A binder at this site on phosphoheptose isomerase from a Marinimicrobia bacterium faces mixed chemistry: carboxylates lie among aliphatic side chains on a helical surface, bordered by strands and polar loops. Covering the hydrocarbon risks burying charges without partners. All structures and effects on binding described here were computed from structure predictions, not measured.

Target sequence: MSDKLDPKQIIISNNEVTNAMLTTCIDDILIASEILIDAINNGNKVLWCGNGGSAADSQHMSTELMGGLRNHDRPPIPSIALTTDSSFLTAWSNDTDFNTLFSRQIEAIGNSGDVLIAISTSGNSENIVEAVNMAKKMNIKIIILTGKNGGKLNGRGDIVINIPSNDTQRIQEGHLLTEHILCEMLESSL

Starting antibody Fv, numbered sequentially along each chain: VH: QVQLLQSGAELVRPGASVTLSCKASGYNFTIAAIHWVKQTPVRGLDWIGAFYPIFDEIASNQKVKGRAILTADKSSSTAYMELRSLTSEDSAVYYCTRRSSVPGKPVWGTGTTVTVSS VL: DVLMTQTPLSLPVSLGGQASISCRSSQSLVGANGISYLEWYLQKPGQSPKLLIYKGSNRASGVPDRFSGSGSGTDFTLKISRVETEDLGVYYCFQRLHEPRTFGGGTKLEIK

The predicted pose of the binder on its target:
């Protein structure tokens, strides 16, 4: 029997992960939603960081908060993706250090009581670890989206939502689902 | 401060019903789930179920399905558990509990003692 | 339902000694990500249960480092080094991977 690519098996794997999230993630998602709602009600903002597909998630979710998810007539929810300023990202990486490019932005624009949503499928992305460290130093609330065994981020932050998979793409699908749930719950709380 | 204040002790007869309350304060009641746990000297701790106010949904242990009715009143931030068709096996301390944003530190209610006696 | 079997049911120990409590589950408590969805609680006399360990080995806030959790799959252990009088009570393991969520039967820690 060949282990060839099978789209049906990929869909089935996604179903298995999302079913497991019903027991492994739901309580953590509700806690994360509570953190976000409290922060916005106190006049704070949301910061997002991640690499690759998780950088795309960051700006996608920031748009949902700033512009609207299901309701575009509500007031904007203050949100910034730290993944979009290509001039800063390229200059800092070229001149200084890729590992600190999110932490540097957090240091500059973060405020106590803000919320960082830090996204790392492995939990080992060093620039995400550095972002979490800076956010903690600044009394920023920290929601971590991980997968696999959680890596270096296991047990860190105010809450860790660990997608129950070792497959990066399945984890990213679980992250997007989680992110939409958090944004929808935050929007609905207005 | 997050608090869960539970109703007082109940003395009830076999076959009757009892309703236990769990009043929440210090957080957004609608968001967090409330879990119910039974404790007896013989069996120890036993998870009964959870009510999710935001979804109006119940997850429950099959052993008590149909006998334990979990509800909530969002306007008073109070969760309820009604136990029906009581037997001596239902004599226990019942706790409500929720997870907390402090990692790994759930909040527990004070417990309600139910005594089923003829 | 996932059966959680704790041993021993009663554990006498000397002050300053070491205690070891076993929890065995009828199904794996490890998710596809390798995370153990296993918790340990202590209930002191007259008190509500308090969380000691979550995700198999992570100590809850304020729990001393003399408490450690280990294990994988279906076999888990709570160890207490240098037992103190404040450690007395009943210890429960708890799984949250499978519905319904289930507790172990408890282990009473007591002084010899």
């Amino acid at each position: 029997m060949s282990d060839k690519l099978d789209p049906k098996q990929i869909i089935i794997s996604n179903n298995e992960v999302t079913n497991a999230m019903l027991t492994t993630c739901i309580d953590d998602i509700l806690i994360a939603s509570e953190i976000l709602i409290d922060a916005i009600n106190n006049g704070n903002k949301v910061l997002w960081c991640g690499n690759g597909g998780s950088a795309a998630d960051s700006q996608h979710m920031s748009t949902e908060l700033m512009g609207g998810l299901r309701n575009h007539d509500r007031p904007p929810i203050p949100s910034i993706a730290l993944t979009t300023d290509s001039s800063f990202l390229t200059a800092w990486s070229n001149d200084t250090d890729f590992n600190t490019l999110f932490s540097r932005q957090i240091e500059a624009i973060g405020n106590s009581g803000d919320v960082l949503i830090a996204i790392s499928t492995s939990g080992n992305s060093e620039n995400i670890v550095e972002a979490v460290n800076m956010a903690k130093k600044m009394n920023i609330k920290i929601i971590i989206l991980t997968g696999k065994n959680g890596g270096k981020l296991n047990g860190r932050g105010d809450i860790v939502i660990n997608i129950p998979s070792n497959d990066t793409q399945r984890i990213q699908e679980g992250h997007l689902l989680t992110e939409h749930i958090l944004c929808e719950m935050l929007e609905s709380s207005l | 401060q997050v608090q869960l204040l539970q109703s007082g002790a109940e003395l009830v007869r076999p076959g009757a019903s009892v309703t236990l309350s769990c009043k929440a304060s210090g957080y957004n009641f609608t968001i967090a789930a409330i879990h119910w746990v039974k404790q007896t000297p013989v069996r120890g701790l036993d998870w009964i179920g959870a009510f999710y106010p935001i979804f109006d949904e119940i997850a429950s242990n099959q052993k008590v399905k149909g006998r334990a009715i979990l509800t909530a009143d969002k306007s008073s931030s109070t969760a309820y558990m009604e136990l029906r068709s009581l037997t001596s096996e239902d004599s226990a301390v019942y706790y409500c509990t929720r997870r907390s944003s402090v990692p790994g530190k759930p909040v527990w209610g004070t417990g309600t003692t139910v005594t089923v006696s003829s | 339902d996932v059966l959680m079997t704790q041993t021993p049911l009663s554990l006498p120990v000397s002050l300053g000694g070491q205690a070891s409590i076993s929890c065995r589950s009828s199904q794996s408590l490890v998710g596809a990500n390798g995370i153990s969805y296993l918790e340990w609680y202590l209930q002191k006399p007259g008190q509500s249960p308090k969380l000691l360990i979550y995700k198999g080995s992570n100590r809850a806030s304020g729990v001393p480092d003399r408490f450690s959790g280990s294990g994988s799959g279906t076999d888990f252990t709570l160890k207490i080094s240098r037992v103190e009088t404040e450690d007395l009570g009943v210890y429960y393991c708890f799984q949250r991977l499978h519905e319904p969520r289930t507790f172990g039967g408890g282990t009473k820690l007591e002084i010899k």

Each round modified the best design so far, and only improvements were carried forward.

Round 1 combined VH I31A + VL N33D. VH Ile31 had rested against target Glu34, Ile37 and Met185, while VL Asn33 hydrogen-bonded to target Asn149, Asn162 and Ile163. Predicted affinity increased, and both substitutions were kept. Ala31 retained only Glu34; Asp33 kept the backbone bond to Asn149 and reached target Thr24. VH Tyr52 gained a hydrogen bond to target Asp27, and VL Lys55 engaged target Asp28 and Val160. These new polar pairings may have outweighed the lost contacts.

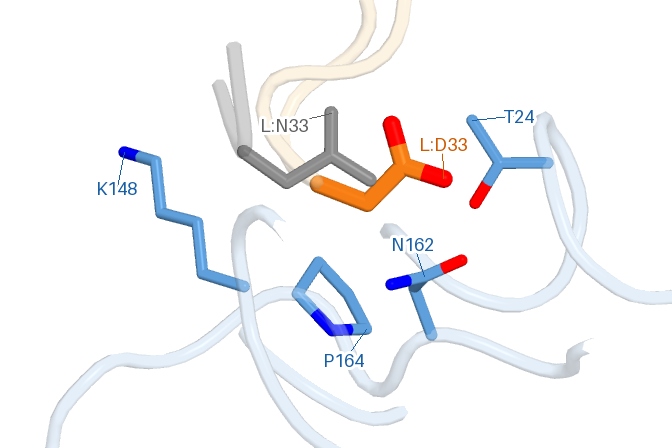
VL N33D near target Thr24, Lys148, Asn162 and Pro164, with the old binder overlaid on the new pose (old side chain gray, new orange, target blue). In every panel, a dashed line is a polar contact in that particular model; a bond that most other predictions lack is treated as absent in the text.

Round 2 introduced VH A31I + P103A, where Ala31 had touched target Glu34 and Pro103 target Asp158. The modelled interaction got stronger, and both were retained. Ile31 recovered target Ile37, whereas Ala103 had no consistent partner. Restored hydrophobic contact is a plausible, though unisolated, cause.

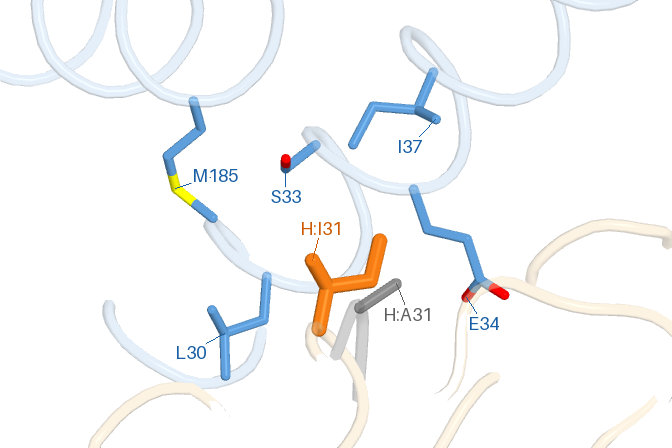
VH A31I beside target Leu30, Ser33, Glu34, Ile37 and Met185.

In round 3, VH I31T + VL I35T replaced isoleucines lying against target Glu34 and Ile37, and target Asn149 and Asn162, respectively. The variant was predicted to bind far worse. Both threonines only grazed the target, and VH Tyr52 lost its bond to target Asp27. The smaller, more polar side chains probably filled these spaces poorly.

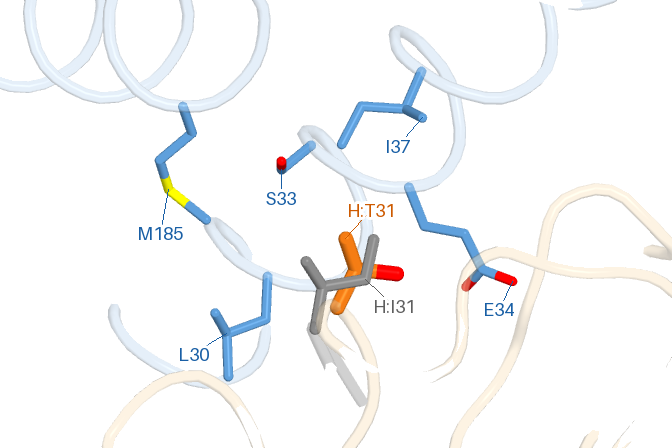
VH I31T with target Leu30, Ser33, Glu34, Ile37 and Met185.

Round 4 tested VH Y52R + VL A32L. Tyr52 had bonded to target Asp27 and covered target Leu30; Ala32 had skirted target Ala20, Lys148 and Pro164. Predicted affinity decreased sharply. Arg52 formed a salt bridge with Asp27 and Leu32 met Ala20, but Arg52 left Leu30, VH Phe55 left target Ile26, and VL Arg96 lost target Asp28. The new charge pair apparently could not offset these losses.

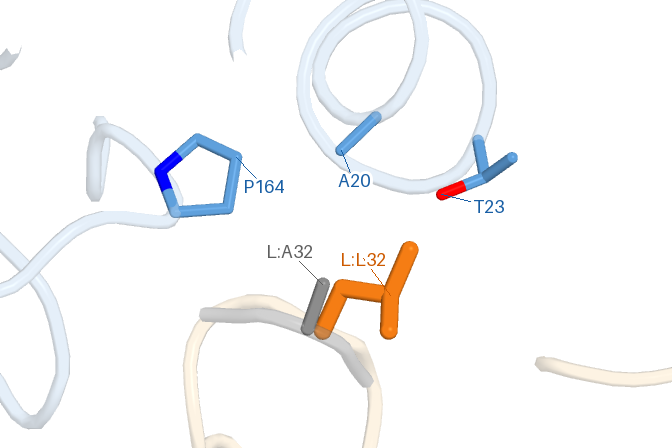
VL A32L near target Ala20, Thr23 and Pro164.

For round 5, the substitutions were VH V102I + A103P. Val102 had contacted target Ile31, and Ala103 had no regular contact. The design ranked about the same and was not adopted. Pro103 regained target Asp158, while Ile102 left Ile31 and merely brushed target Lys141, so gain and loss may have cancelled.

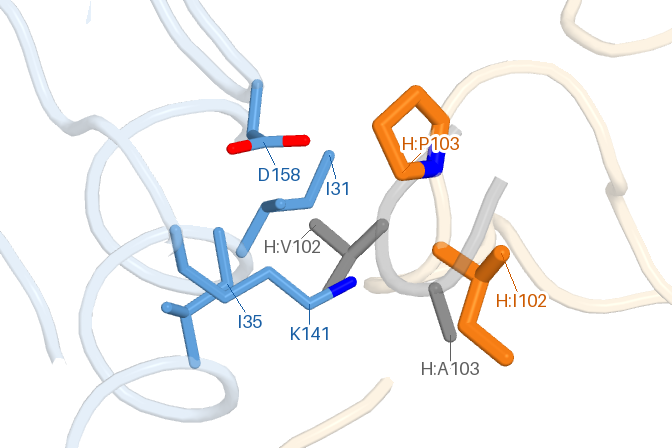
VH V102I + A103P among target Ile31, Ile35, Lys141 and Asp158.

Round 6 made VH N28S + I54L. Asn28 had been marginally near target Ile37 and Ser189, and Ile54 lay on target Leu30. Predicted affinity was essentially unchanged, and neither was kept. Ser28 had no lasting contact and Leu54 only skimmed target Leu30 and Met185, suggesting some tolerance at these positions.

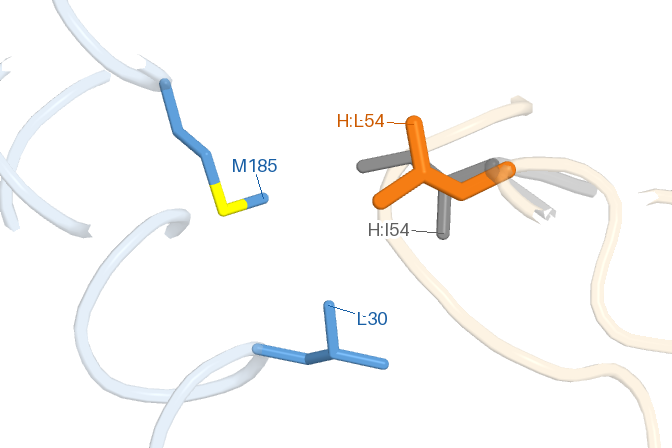
VH I54L beside target Leu30 and Met185.

Round 7 changed a residue with no persistent target contact, through VH P106R. This was computed to be favorable and was carried forward. Arg106 also stayed off the target, but the VH Ala32 backbone gained a hydrogen bond to target Glu34, VH Ile31 shifted from target Ile37 to Leu30, and VL Arg96 lost target Asp28. The benefit was presumably indirect, perhaps through CDR-H3 conformation or added positive charge facing an acidic site.

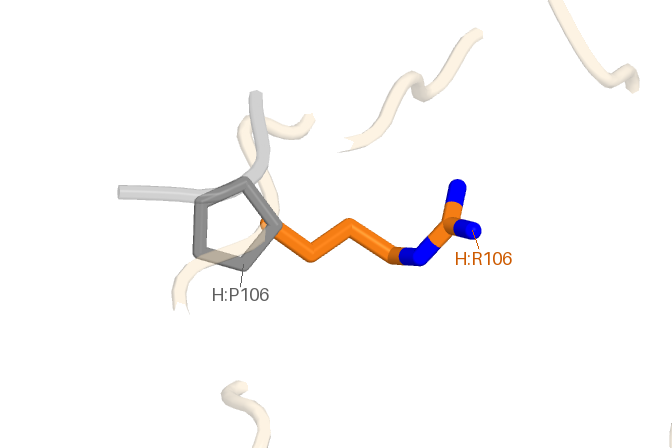
VH P106R, with no target residue close enough to draw.

In round 8, VH R99K altered an arginine that formed a salt bridge with target Asp28 and leaned on target Ile31. The modelled interaction got much weaker. Lysine preserved both contacts, yet VL Tyr37 lost its hydrogen bond to the target Thr24 backbone and VL Arg96 its salt bridge to target Asp27. Charge alone was evidently insufficient; the broad guanidinium group may have organized the neighboring polar contacts.

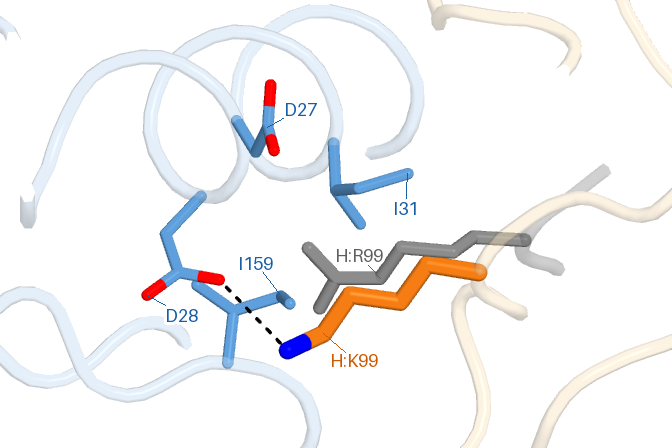
VH R99K with target Asp27, Asp28, Ile31 and Ile159.

Round 9 paired VH R99H + A103H, replacing the same arginine and an alanine that now touched target Asp158. The pair ranked far worse. His99 made no sustained contact, His103 scarcely reached Asp158, and the VH Ala32 bond to target Glu34 disappeared. Shorter and mostly uncharged, histidine was probably a poor stand-in for arginine, although the change at 103 may have contributed.

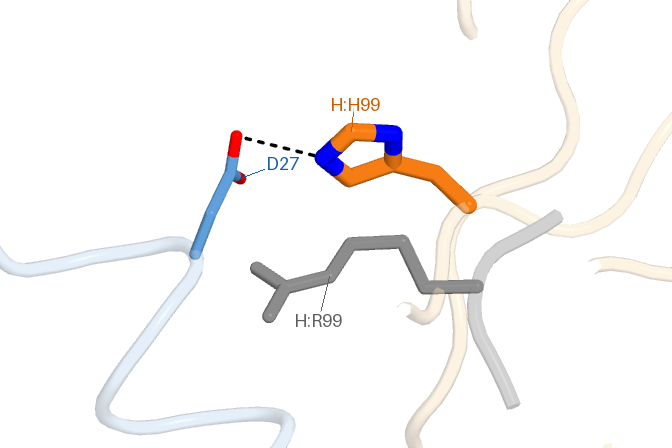
VH R99H near target Asp27, with the old binder overlaid on the new pose.

Round 10 applied VL G31L + D33G. Gly31 had lightly touched target Thr24; Asp33 had nestled against target Thr24, Asn162 and Pro164, with a backbone bond to Asn149. Predicted affinity decreased. Leu31 reached Pro164, but Gly33 kept only the backbone bond, and VL Tyr37 lost its bond to Thr24. Leucine seemingly did not compensate for the missing aspartate side chain.

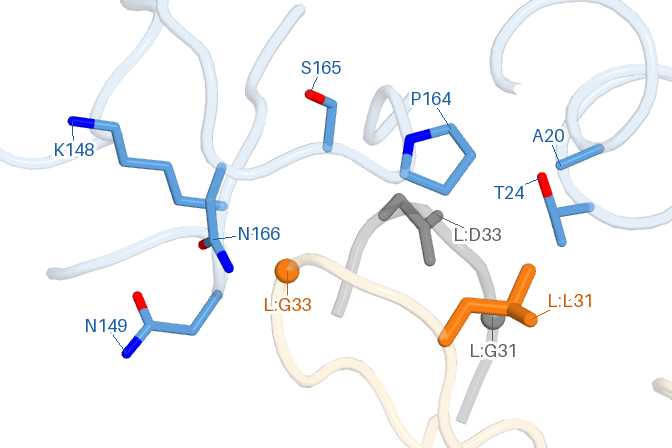
VL G31L + D33G near target Thr24, Asn149 and Pro164, with the old binder overlaid on the new pose.

VL N58E, in round 11, replaced an asparagine that only brushed target Gly155. It was computed to be unfavorable. Glu58 remained equally peripheral, but VL Lys55 lost target Asp28 and Val160, and VL Ile35 lost target Asn149. The effect appeared to travel through neighboring residues.

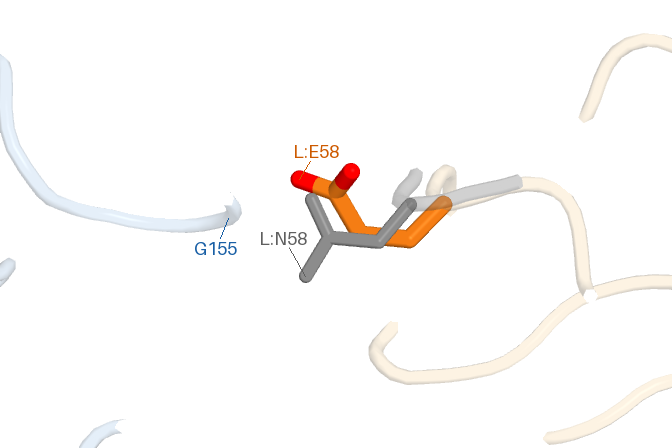
VL N58E beside target Gly155.

Round 12 brought VL A32S + D33N. Ala32 had only fringe contacts, and Asp33 sat against target Thr24, Asn162 and Pro164. The design was predicted to bind much worse. Ser32 hydrogen-bonded to target Pro164 and Asn166, and Asn33 to the target Lys148 and Ile163 backbones, but the VL Tyr37 bond to Thr24 and VL Arg96 bridge to target Asp27 vanished. Engaging the target loops this way may have drawn VL away from the helix.

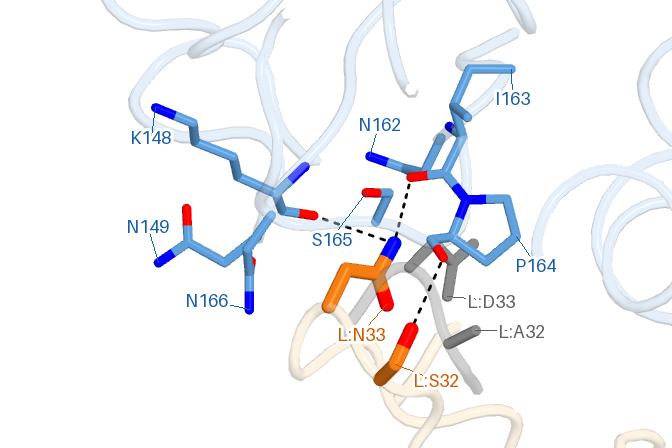
VL A32S + D33N near target Lys148, Ile163, Pro164 and Asn166, with the old binder overlaid on the new pose.

Round 13 tested VL N58S at the asparagine bordering target Gly155. The modelled interaction got weaker. Ser58 hardly touched Gly155 either, and VL Tyr37 lost its bond to target Thr24. Direct contacts did not explain why both glutamate and serine fell short; asparagine may have supported the surrounding loops.

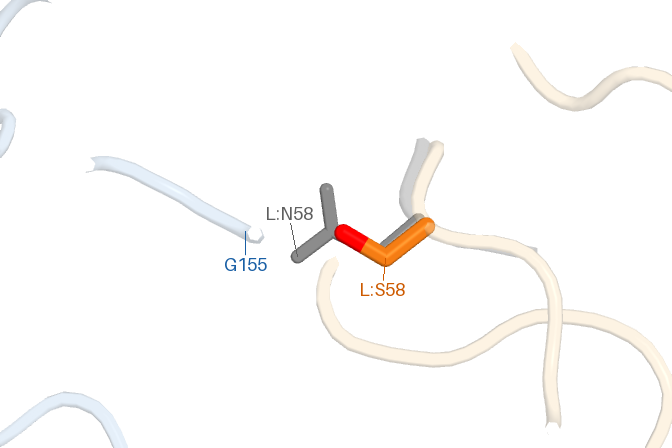
VL N58S beside target Gly155.

In round 14, VH I31H + Y52N replaced Ile31, against target Leu30 and Glu34, and Tyr52, against target Asp27 and Leu30. The variant ranked far worse. No reliable binding geometry emerged, so new contacts could not be assigned. Putting polar groups in place of both residues covering Leu30 may have been responsible.

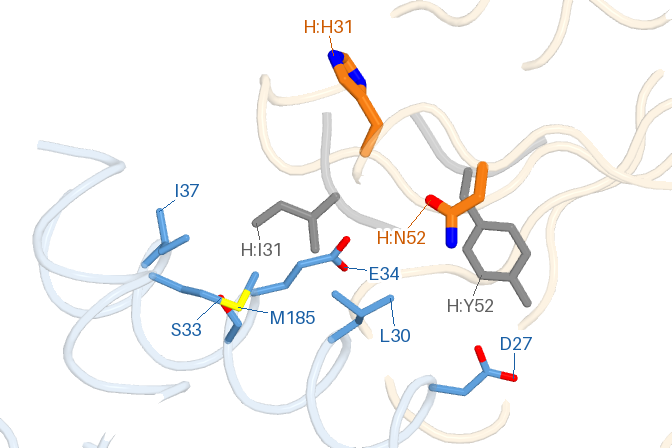
VH I31H + Y52N with target Asp27, Leu30, Glu34 and Ile37.

Round 15 combined VH Y52D + VL R96G, at residues that had engaged target Asp27 through a hydrogen bond and a salt bridge, respectively. Predicted affinity decreased steeply. The placement of the Fv was too uncertain to interpret. Removing partners of Asp27 while introducing a like charge nearby would be expected to disfavor binding.

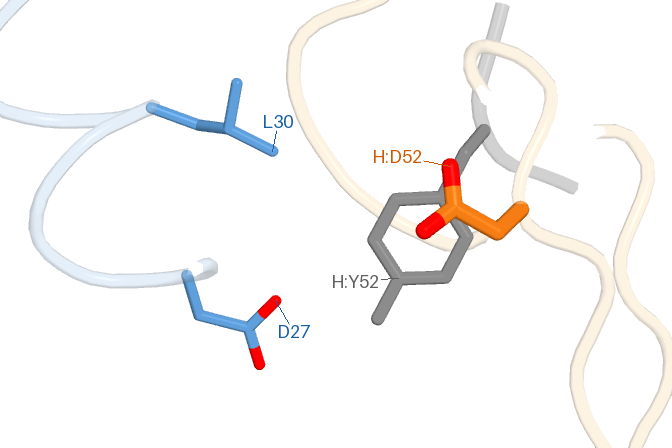
VH Y52D near target Asp27 and Leu30.

The best design overall came from round 7 and carried VH P103A + VH P106R + VL N33D. It ranked far better than the start, with a confidently predicted interface.

Final sequence: VH: QVQLLQSGAELVRPGASVTLSCKASGYNFTIAAIHWVKQTPVRGLDWIGAFYPIFDEIASNQKVKGRAILTADKSSSTAYMELRSLTSEDSAVYYCTRRSSVAGKRVWGTGTTVTVSS VL: DVLMTQTPLSLPVSLGGQASISCRSSQSLVGADGISYLEWYLQKPGQSPKLLIYKGSNRASGVPDRFSGSGSGTDFTLKISRVETEDLGVYYCFQRLHEPRTFGGGTKLEIK

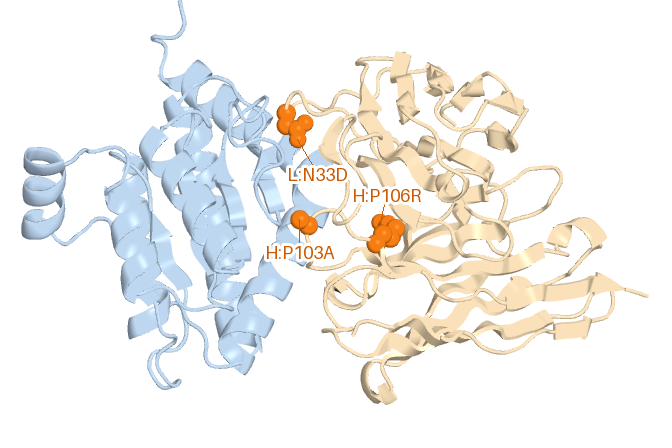
The final complex, with target pale blue, binder pale orange and side chains differing from the start as orange spheres.

The predictions favored cationic partners for the target's helical carboxylates: VL Arg96 and Arg101 for Asp27, VH Arg99 and VL Lys55 for Asp28, and VH Arg98 for Glu34. Position 99 specifically preferred arginine. Around target Ile26 and Leu30, the favored design placed aliphatic and aromatic side chains at VH Ile31, Tyr52, Ile54 and Phe55, with Tyr52 also bonding to Asp27. VL Asp33, Ile35 and Tyr37 spanned target Thr24, Asn149 and Asn162. Away from direct contact, arginine was preferred at VH 106 and asparagine at VL 58.

The predictions disfavored variants with polar replacements at VH 31, without the aromatic ring at VH 52, or with extra hydrogen bonds to the target loops at the expense of the helix. Most of these preferences came from paired substitutions; only those at VH 99, VH 106 and VL 58 were tested singly.